Client: The target is a lytic transglycosylase domain-containing protein from a Patescibacteria bacterium.

Target sequence: MPLTNKFDKEFCMMAKKYGLSKLLLKSMAMIESSLNPKAYRYEPGFWKRYLKDNPEWNKKDPAKVSASWGLMQLMYTTAWGLGWRGEAEDLEVPVINIELGAKLMAKLIKQFDSQKHYWLRPVDFALARYNGGSYKNPDENQVLRQQKYVDKVMAVYAKLKETEEECDD

Starting minibinder: MMTIREIARRVRELGRDRTPEAAEQAKELIKELSERAANSTDPEEVRKLKVYILMLALYVADVKEEQQ

Predicted structure:
Amino acid sequence: MPLTNKFDKEFCMMAKKYGLSKLLLKSMAMIESSLNPKAYRYEPGFWKRYLKDNPEWNKKDPAKVSASWGLMQLMYTTAWGLGWRGEAEDLEVPVINIELGAKLMAKLIKQFDSQKHYWLRPVDFALARYNGGSYKNPDENQVLRQQKYVDKVMAVYAKLKETEEECDD
Amino acid sequence: MMTIREIARRVRELGRDRTPEAAEQAKELIKELSERAANSTDPEEVRKLKVYILMLALYVADVKEEQQ
Repeated sequence: MPLTNKFDKEFCMMAKKYGLSKLLLKSMAMIESSLNPKAYRYEPGFWKRYLKDNPEWNKKDPAKVSASWGLMQLMYTTAWGLGWRGEAEDLEVPVINIELGAKLMAKLIKQFDSQKHYWLRPVDFALARYNGGSYKNPDENQVLRQQKYVDKVMAVYAKLKETEEECDD
Repeated sequence: MMTIREIARRVRELGRDRTPEAAEQAKELIKELSERAANSTDPEEVRKLKVYILMLALYVADVKEEQQ
């Protein structure tokens, strides 16, 4: 995977603000968007399942509200739930996108029940929920997809830890 | 000792029961599956057990959120 330090300031700022690893956030963005702040993915299945018949959302533009935006691939509805009230296109702004992604990760880590999970850590759980977002009671195939996402992010994270510092001075 | 098929059935049964009592049973199953995975020499068994552990953890979190 290509490495860049273009957004390291933003990753470090938000990692410090939300009590996270800079390299973890960067690893997520590398997997989610290849560090492209203009990454965009329309989600027609999400629209059909959750928004089309929902009066709160069904009068809004599907291309905006049913899409994943930017470095951390945030759905607009997820950003809204985190308090964002700006335009969907502004989610392409790196500092805005990274902050919302970090805020979501911190929230998801707090949701982790710390029972004895031999293979599962708070970060693993949070990454699985970050990727699976809208899926309640996911079946085995969906959980396999979420586990693959966790494995991909953590492999990038392990590689970055060999060659990069958490936060530069 | 439960077969993988029996585990899958139990996980699906718990998933339908959205009570705090079922969530506590799910936590106990997580502990059992975790210990089994740690002692297993079969990589395919470990892979499947890890999936069910994650499914149960997601379920427990969902039930807790629904109780609020």

Consultant: None of these binders has been made or tested, so every structure and binding effect is a prediction.

Client: Would Lys31Gln + Val51Trp be predicted to engage the target better than the starting design?

Consultant: No, the starting design is heavily favored. On the binder's third helix, Trp51 trades valine's contact with target Leu144 for Glu140 and Val143, while neighboring Tyr52 loses its hydrogen bond to Glu140. The bulky ring may displace it. Lys31 only grazed the target, though its share is unknown.

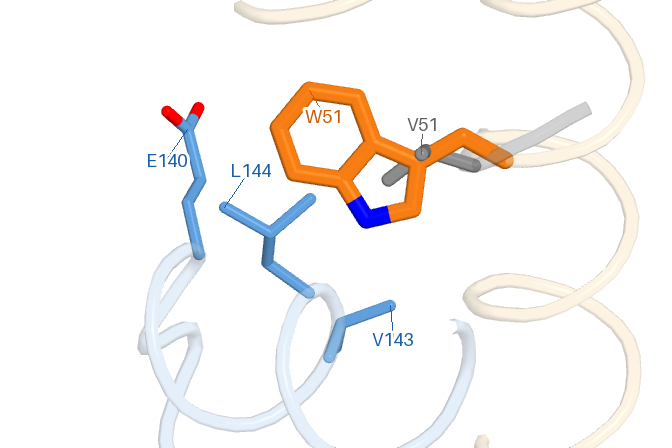
Val51Trp beside target Glu140, Val143 and Leu144, with the old side chain gray, the new one orange and target residues blue. Each close-up shows one of several predicted models, with close polar atoms joined by dashes; the description keeps to bonds found in a majority of the models.

Client: Tell me plainly whether Lys27Ala + Tyr52Phe is expected to help or harm binding.

Consultant: Harm. Alanine gives up the second helix's salt bridge to target Asp113, and phenylalanine lacks the hydroxyl that bonded to target Glu140. Either loss could be responsible.

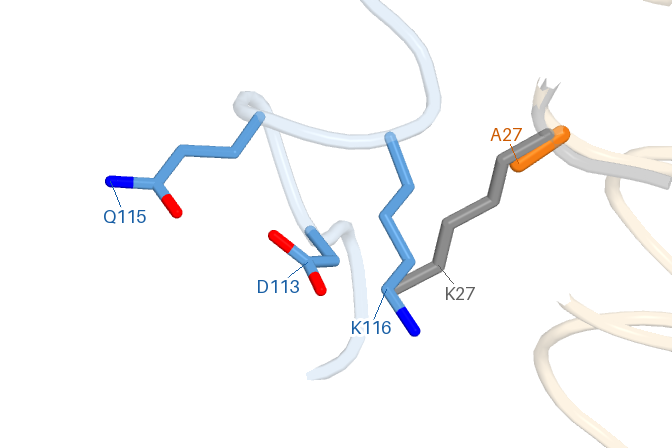
Lys27Ala near target Asp113, Gln115 and Lys116.

Client: Is Met55Lys + Leu58Asn modelled to bind less or more avidly?

Consultant: Less avidly. Met55 lay against target Asp139, Glu140 and Val143, and Leu58 against Phe125 and Arg129. Their replacements form hydrogen bonds, Lys55 to the target's Pro138 backbone and Asn58 to Arg129 and Gln146, but these apparently cannot repay the lost nonpolar packing.

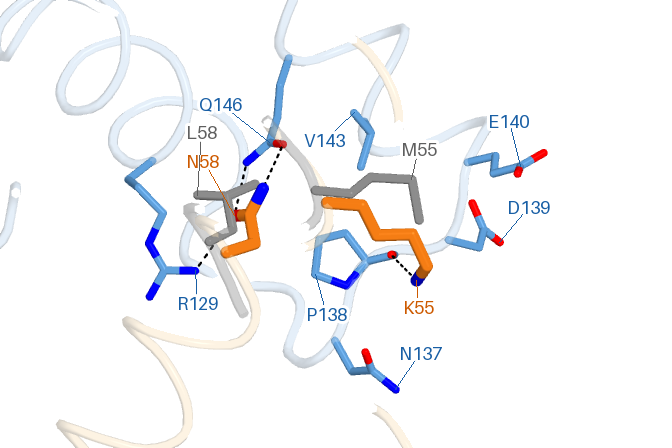
Met55Lys and Leu58Asn around target Arg129, Pro138, Val143 and Gln146.

Client: Does Thr41Asp + Asp62Lys impair predicted binding?

Consultant: Yes, severely. Loop position 41 makes no lasting contact either way, but Asp62 formed salt bridges with target Arg129 and Lys136. Lysine bonds to the target's Ser134 backbone instead, and binder Glu65 also loses Lys136. Placing a positive charge beside positive residues is the likely problem.

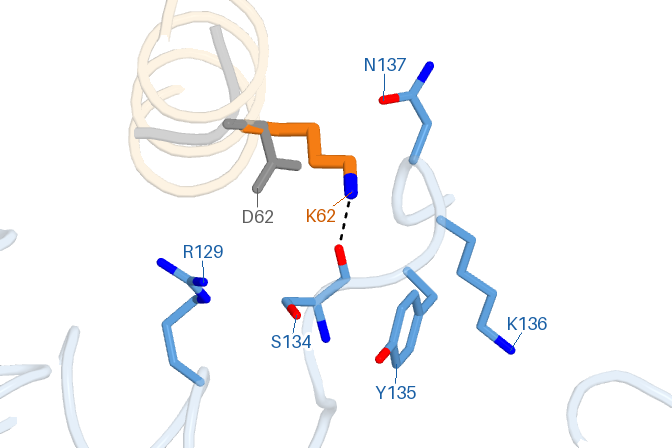
Asp62Lys near target Arg129, Ser134 and Lys136.

Client: Would the predictions prefer Ala23Leu + Lys27Arg for engaging the target?

Consultant: Yes, it is predicted to bind better and becomes the best design so far. Arg27 keeps the salt bridge to target Asp113, which now also meets binder Val60 and pairs with Lys64. Arginine's broad charged tip may help organize this cluster. Leu23 has no settled target contact, but could contribute indirectly.

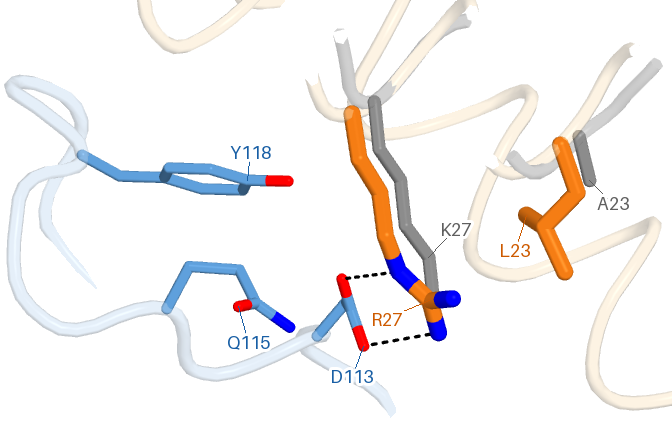
Lys27Arg and Ala23Leu with target Asp113, Gln115 and Tyr118.

Client: Building on that, is Ala8Glu + Arg27Leu expected to help or harm?

Consultant: It harms predicted binding greatly. Leucine cannot pair with target Asp113, and the binder's Val60 and Lys64 contacts there vanish too. Glu8, on the first helix, also brings a negative charge close to target Glu140, where repulsion is plausible.

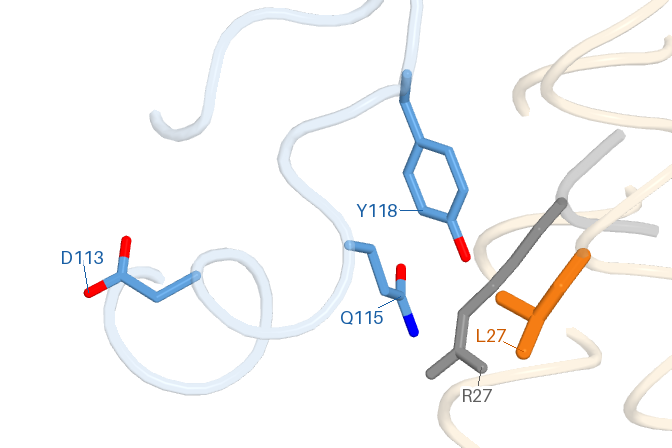
Arg27Leu near target Asp113, Gln115 and Tyr118.

Client: Should Ala57Ser + Asp62Leu bind less or more avidly than the best design so far?

Consultant: Less avidly, by prediction. Ser57 still touches target Phe125, though it brings a hydroxyl to a nonpolar spot. Leu62 rests against target Lys136 and Asn137 but forfeits aspartate's salt bridges, again suggesting that the negative charge matters.

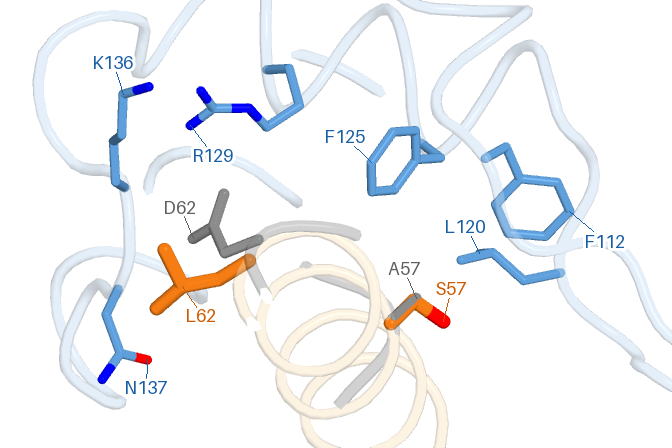
Ala57Ser and Asp62Leu near target Phe125, Arg129, Lys136 and Asn137.

Client: Does Ala8Val + Lys50Arg impair binding in the model?

Consultant: No, predicted binding is about the same, so neither substitution is kept. Val8, like alanine, only brushes target Glu140. Arg50 retains the contact with target Trp119, reaches Gln147 and forms a salt bridge with Asp151, yet these additions bring no clear gain.

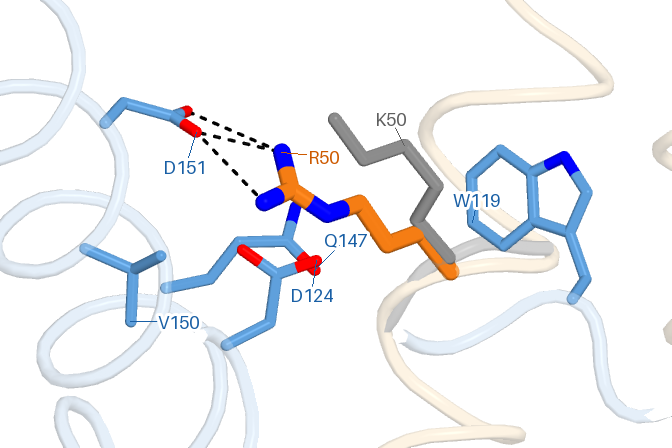
Lys50Arg with target Trp119, Gln147 and Asp151.

Client: Would Ile53Trp + Ala57Glu be preferred over the best design so far?

Consultant: No, it is predicted to be far worse, and the binder cannot be placed reliably, so the new contacts are unknown. Ile53 sat at the edge of target Trp119 and Leu120, and Ala57 against Phe125. A large ring and a charge may simply not fit that nonpolar patch.

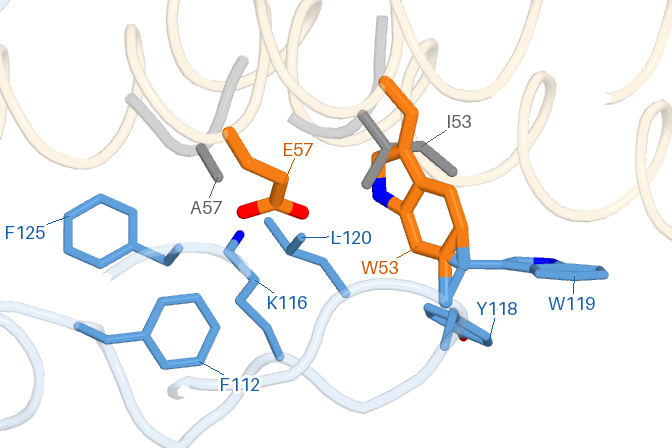
Ile53Trp and Ala57Glu with target Trp119, Leu120 and Phe125.

Client: Plainly, does Gly15Lys + Ile53Leu help or harm predicted binding?

Consultant: It helps, and both substitutions join the best design so far. From the first helix, Lys15 hydrogen-bonds to target Asn137 and the Pro138 backbone, while binder Arg18 loses its bond to Asn137. Leu53 settles against target Trp119, which isoleucine only skimmed, and binder Lys50 gains Gln147 and a salt bridge to Asp151. Either substitution, or both, could supply the benefit.

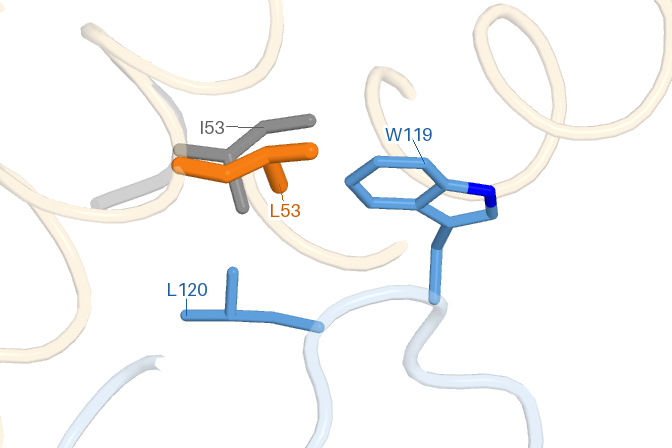
Ile53Leu beside target Trp119 and Leu120.

Client: Is Arg27Lys + Ala37Val expected to bind less or more avidly than that design?

Consultant: Much less avidly. Lys27 still pairs with target Asp113, and Val37 still touches Trp119. However, binder Ser34 loses its hydrogen bond to the Trp119 backbone, and Val46 loses contact with that residue. Valine's extra bulk may push the tryptophan away, though the return to lysine could also cost something.

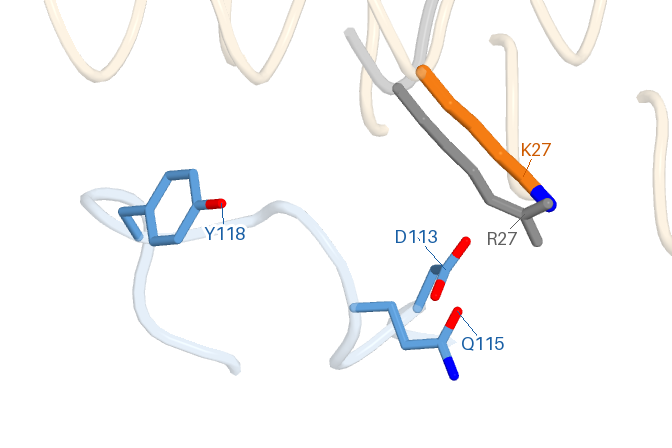
Arg27Lys near target Asp113, Gln115 and Tyr118.

Client: Does Ser34Lys + Leu53Ile impair predicted binding?

Consultant: Yes, drastically. Lys34 replaces serine's bond to the target's Trp119 backbone with bonds to the Lys116 and His117 backbone. Ile53 still touches Trp119, but binder Ala37 and Val46 no longer do. The long lysine may reposition this target loop, although undoing Leu53 may contribute.

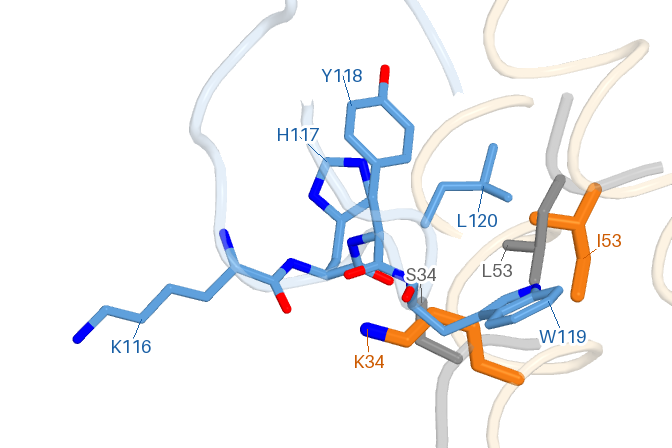
Ser34Lys and Leu53Ile along target Lys116, His117, Tyr118 and Trp119.

Client: Would the model prefer Ile30Val + Ala61Gly?

Consultant: No, the best design so far is predicted to bind better. The shorter Val30 contacts target His117 instead of Tyr118, and Gly61 lacks the methyl group that met Phe125. Both trim packing against aromatic rings, and glycine may also loosen the third helix.

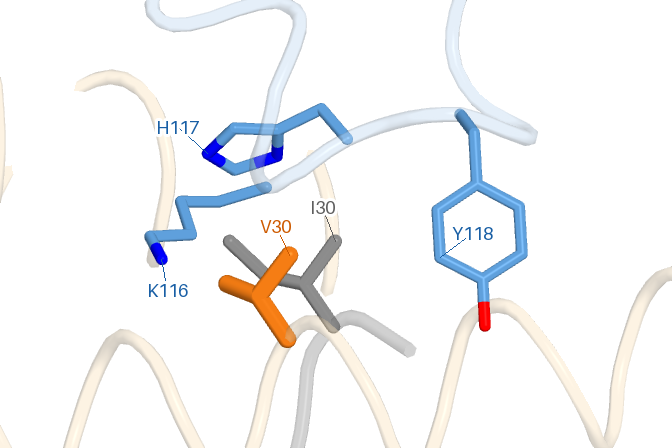
Ile30Val near target Lys116, His117 and Tyr118.

Client: Tell me whether Tyr52Asp + Ala57Thr should help or harm.

Consultant: It is predicted to harm. Asp52 loses tyrosine's hydrogen bond and packing with target Glu140, whose charge it shares. Thr57 reaches target Phe112 and Leu120 as well as Phe125, but any benefit is outweighed, and threonine may itself be a poor fit.

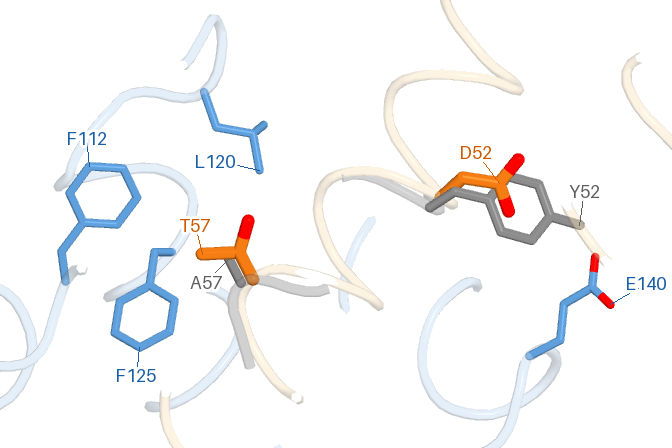
Tyr52Asp and Ala57Thr with target Phe112, Leu120, Phe125 and Glu140.

Client: Is Arg18Leu + Leu58Trp computed to bind less or more avidly?

Consultant: Far less avidly. Loop residue Arg18 now has little contact to lose. Trp58 abandons target Phe125, keeps Arg129 and reaches Gly132, Pro138 and Gln146. Binder Ile30 and Ser34 lose contacts with the target's Tyr118 and Trp119 backbone, respectively, suggesting that the large ring shifts the whole binder.

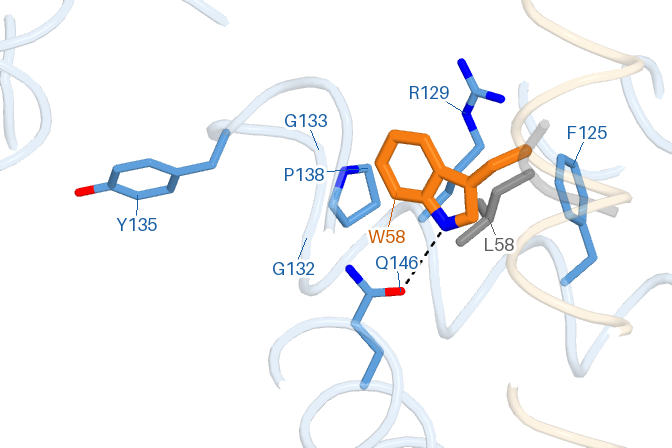
Leu58Trp among target Phe125, Arg129, Pro138 and Gln146.

Client: Does Lys50Ile + Ala57Trp impair modelled binding?

Consultant: Yes, badly. Ile50 keeps only target Trp119, surrendering Leu120, Gln147 and salt bridges to Asp124 and Asp151. Trp57 touches more of the target, including Phe112 and His117, but binder Ile30 and Ser34 lose Tyr118. Lost charge pairing and crowding are both plausible causes.

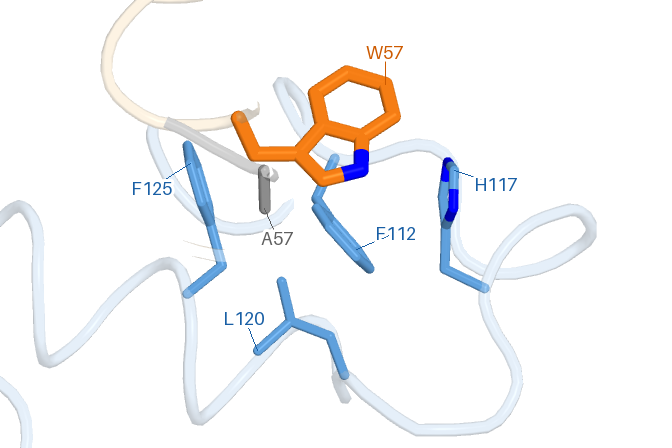
Ala57Trp among target Phe112, His117, Leu120 and Phe125.

Client: Would Arg47Tyr + Leu54Phe be preferred for engaging the target?

Consultant: No, its predicted binding is weaker. Tyr47 lies against target Leu144 and Gln147, which arginine hardly reached. Phe54 keeps leucine's contacts with target Leu120, Val143 and Gln147, adding Asp124, Ala128 and Val150. The contacts alone do not explain the decline.

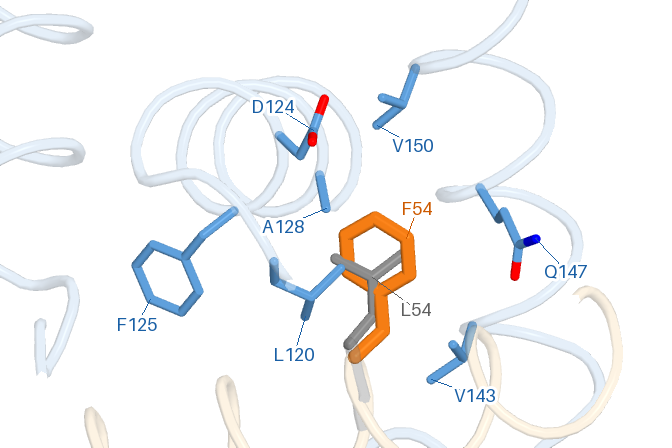
Leu54Phe among target Leu120, Ala128, Val143 and Val150.

Client: Which design is best overall?

Consultant: The one carrying Gly15Lys + Ala23Leu + Lys27Arg + Ile53Leu. It is predicted to bind better than the starting design, with a confidently modelled interface.

Final sequence: MMTIREIARRVRELKRDRTPEALEQARELIKELSERAANSTDPEEVRKLKVYLLMLALYVADVKEEQQ

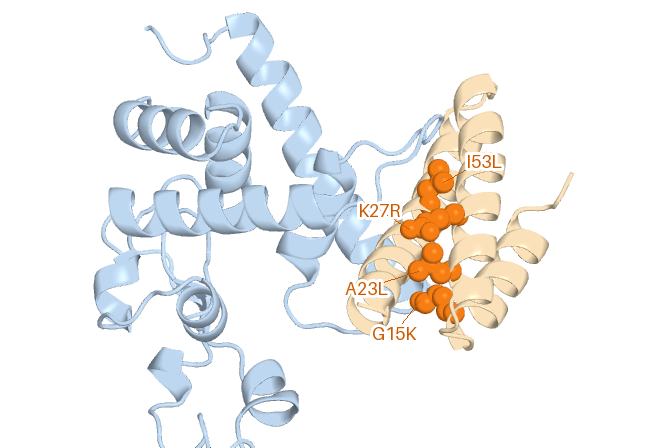
The final complex, with the target pale blue, the binder pale orange and side chains that differ from the start as orange spheres.

Client: What does this target want from a binder?

Consultant: The predictions favor a close nonpolar fit bordered by matched charges, though the substitutions came in pairs, so individual roles are inferred. The binder's Ile30, Ser34, Ala37, Val46 and Leu53 surround target Tyr118 and Trp119, with small side chains favored at 34 and 37. Ala57, Leu58 and Ala61 cover target Phe125, while Val51, Leu54 and Met55 meet Val143.

Around that core, the predictions favor binder Arg27 and Lys64 facing target Asp113, a long positive side chain at 50 near Asp151, and an acid at 62 facing Arg129. Binder Tyr52 supplies a hydrogen bond to target Glu140, and Lys15 supplies them to Asn137 and Pro138.

Avoid removing those charge pairs, putting acids near target Glu140, or making the binder's nonpolar core polar. Be wary of large rings at binder positions 51, 53, 54, 57 and 58: every variant containing one is predicted to bind worse, even when the ring touches more of the target.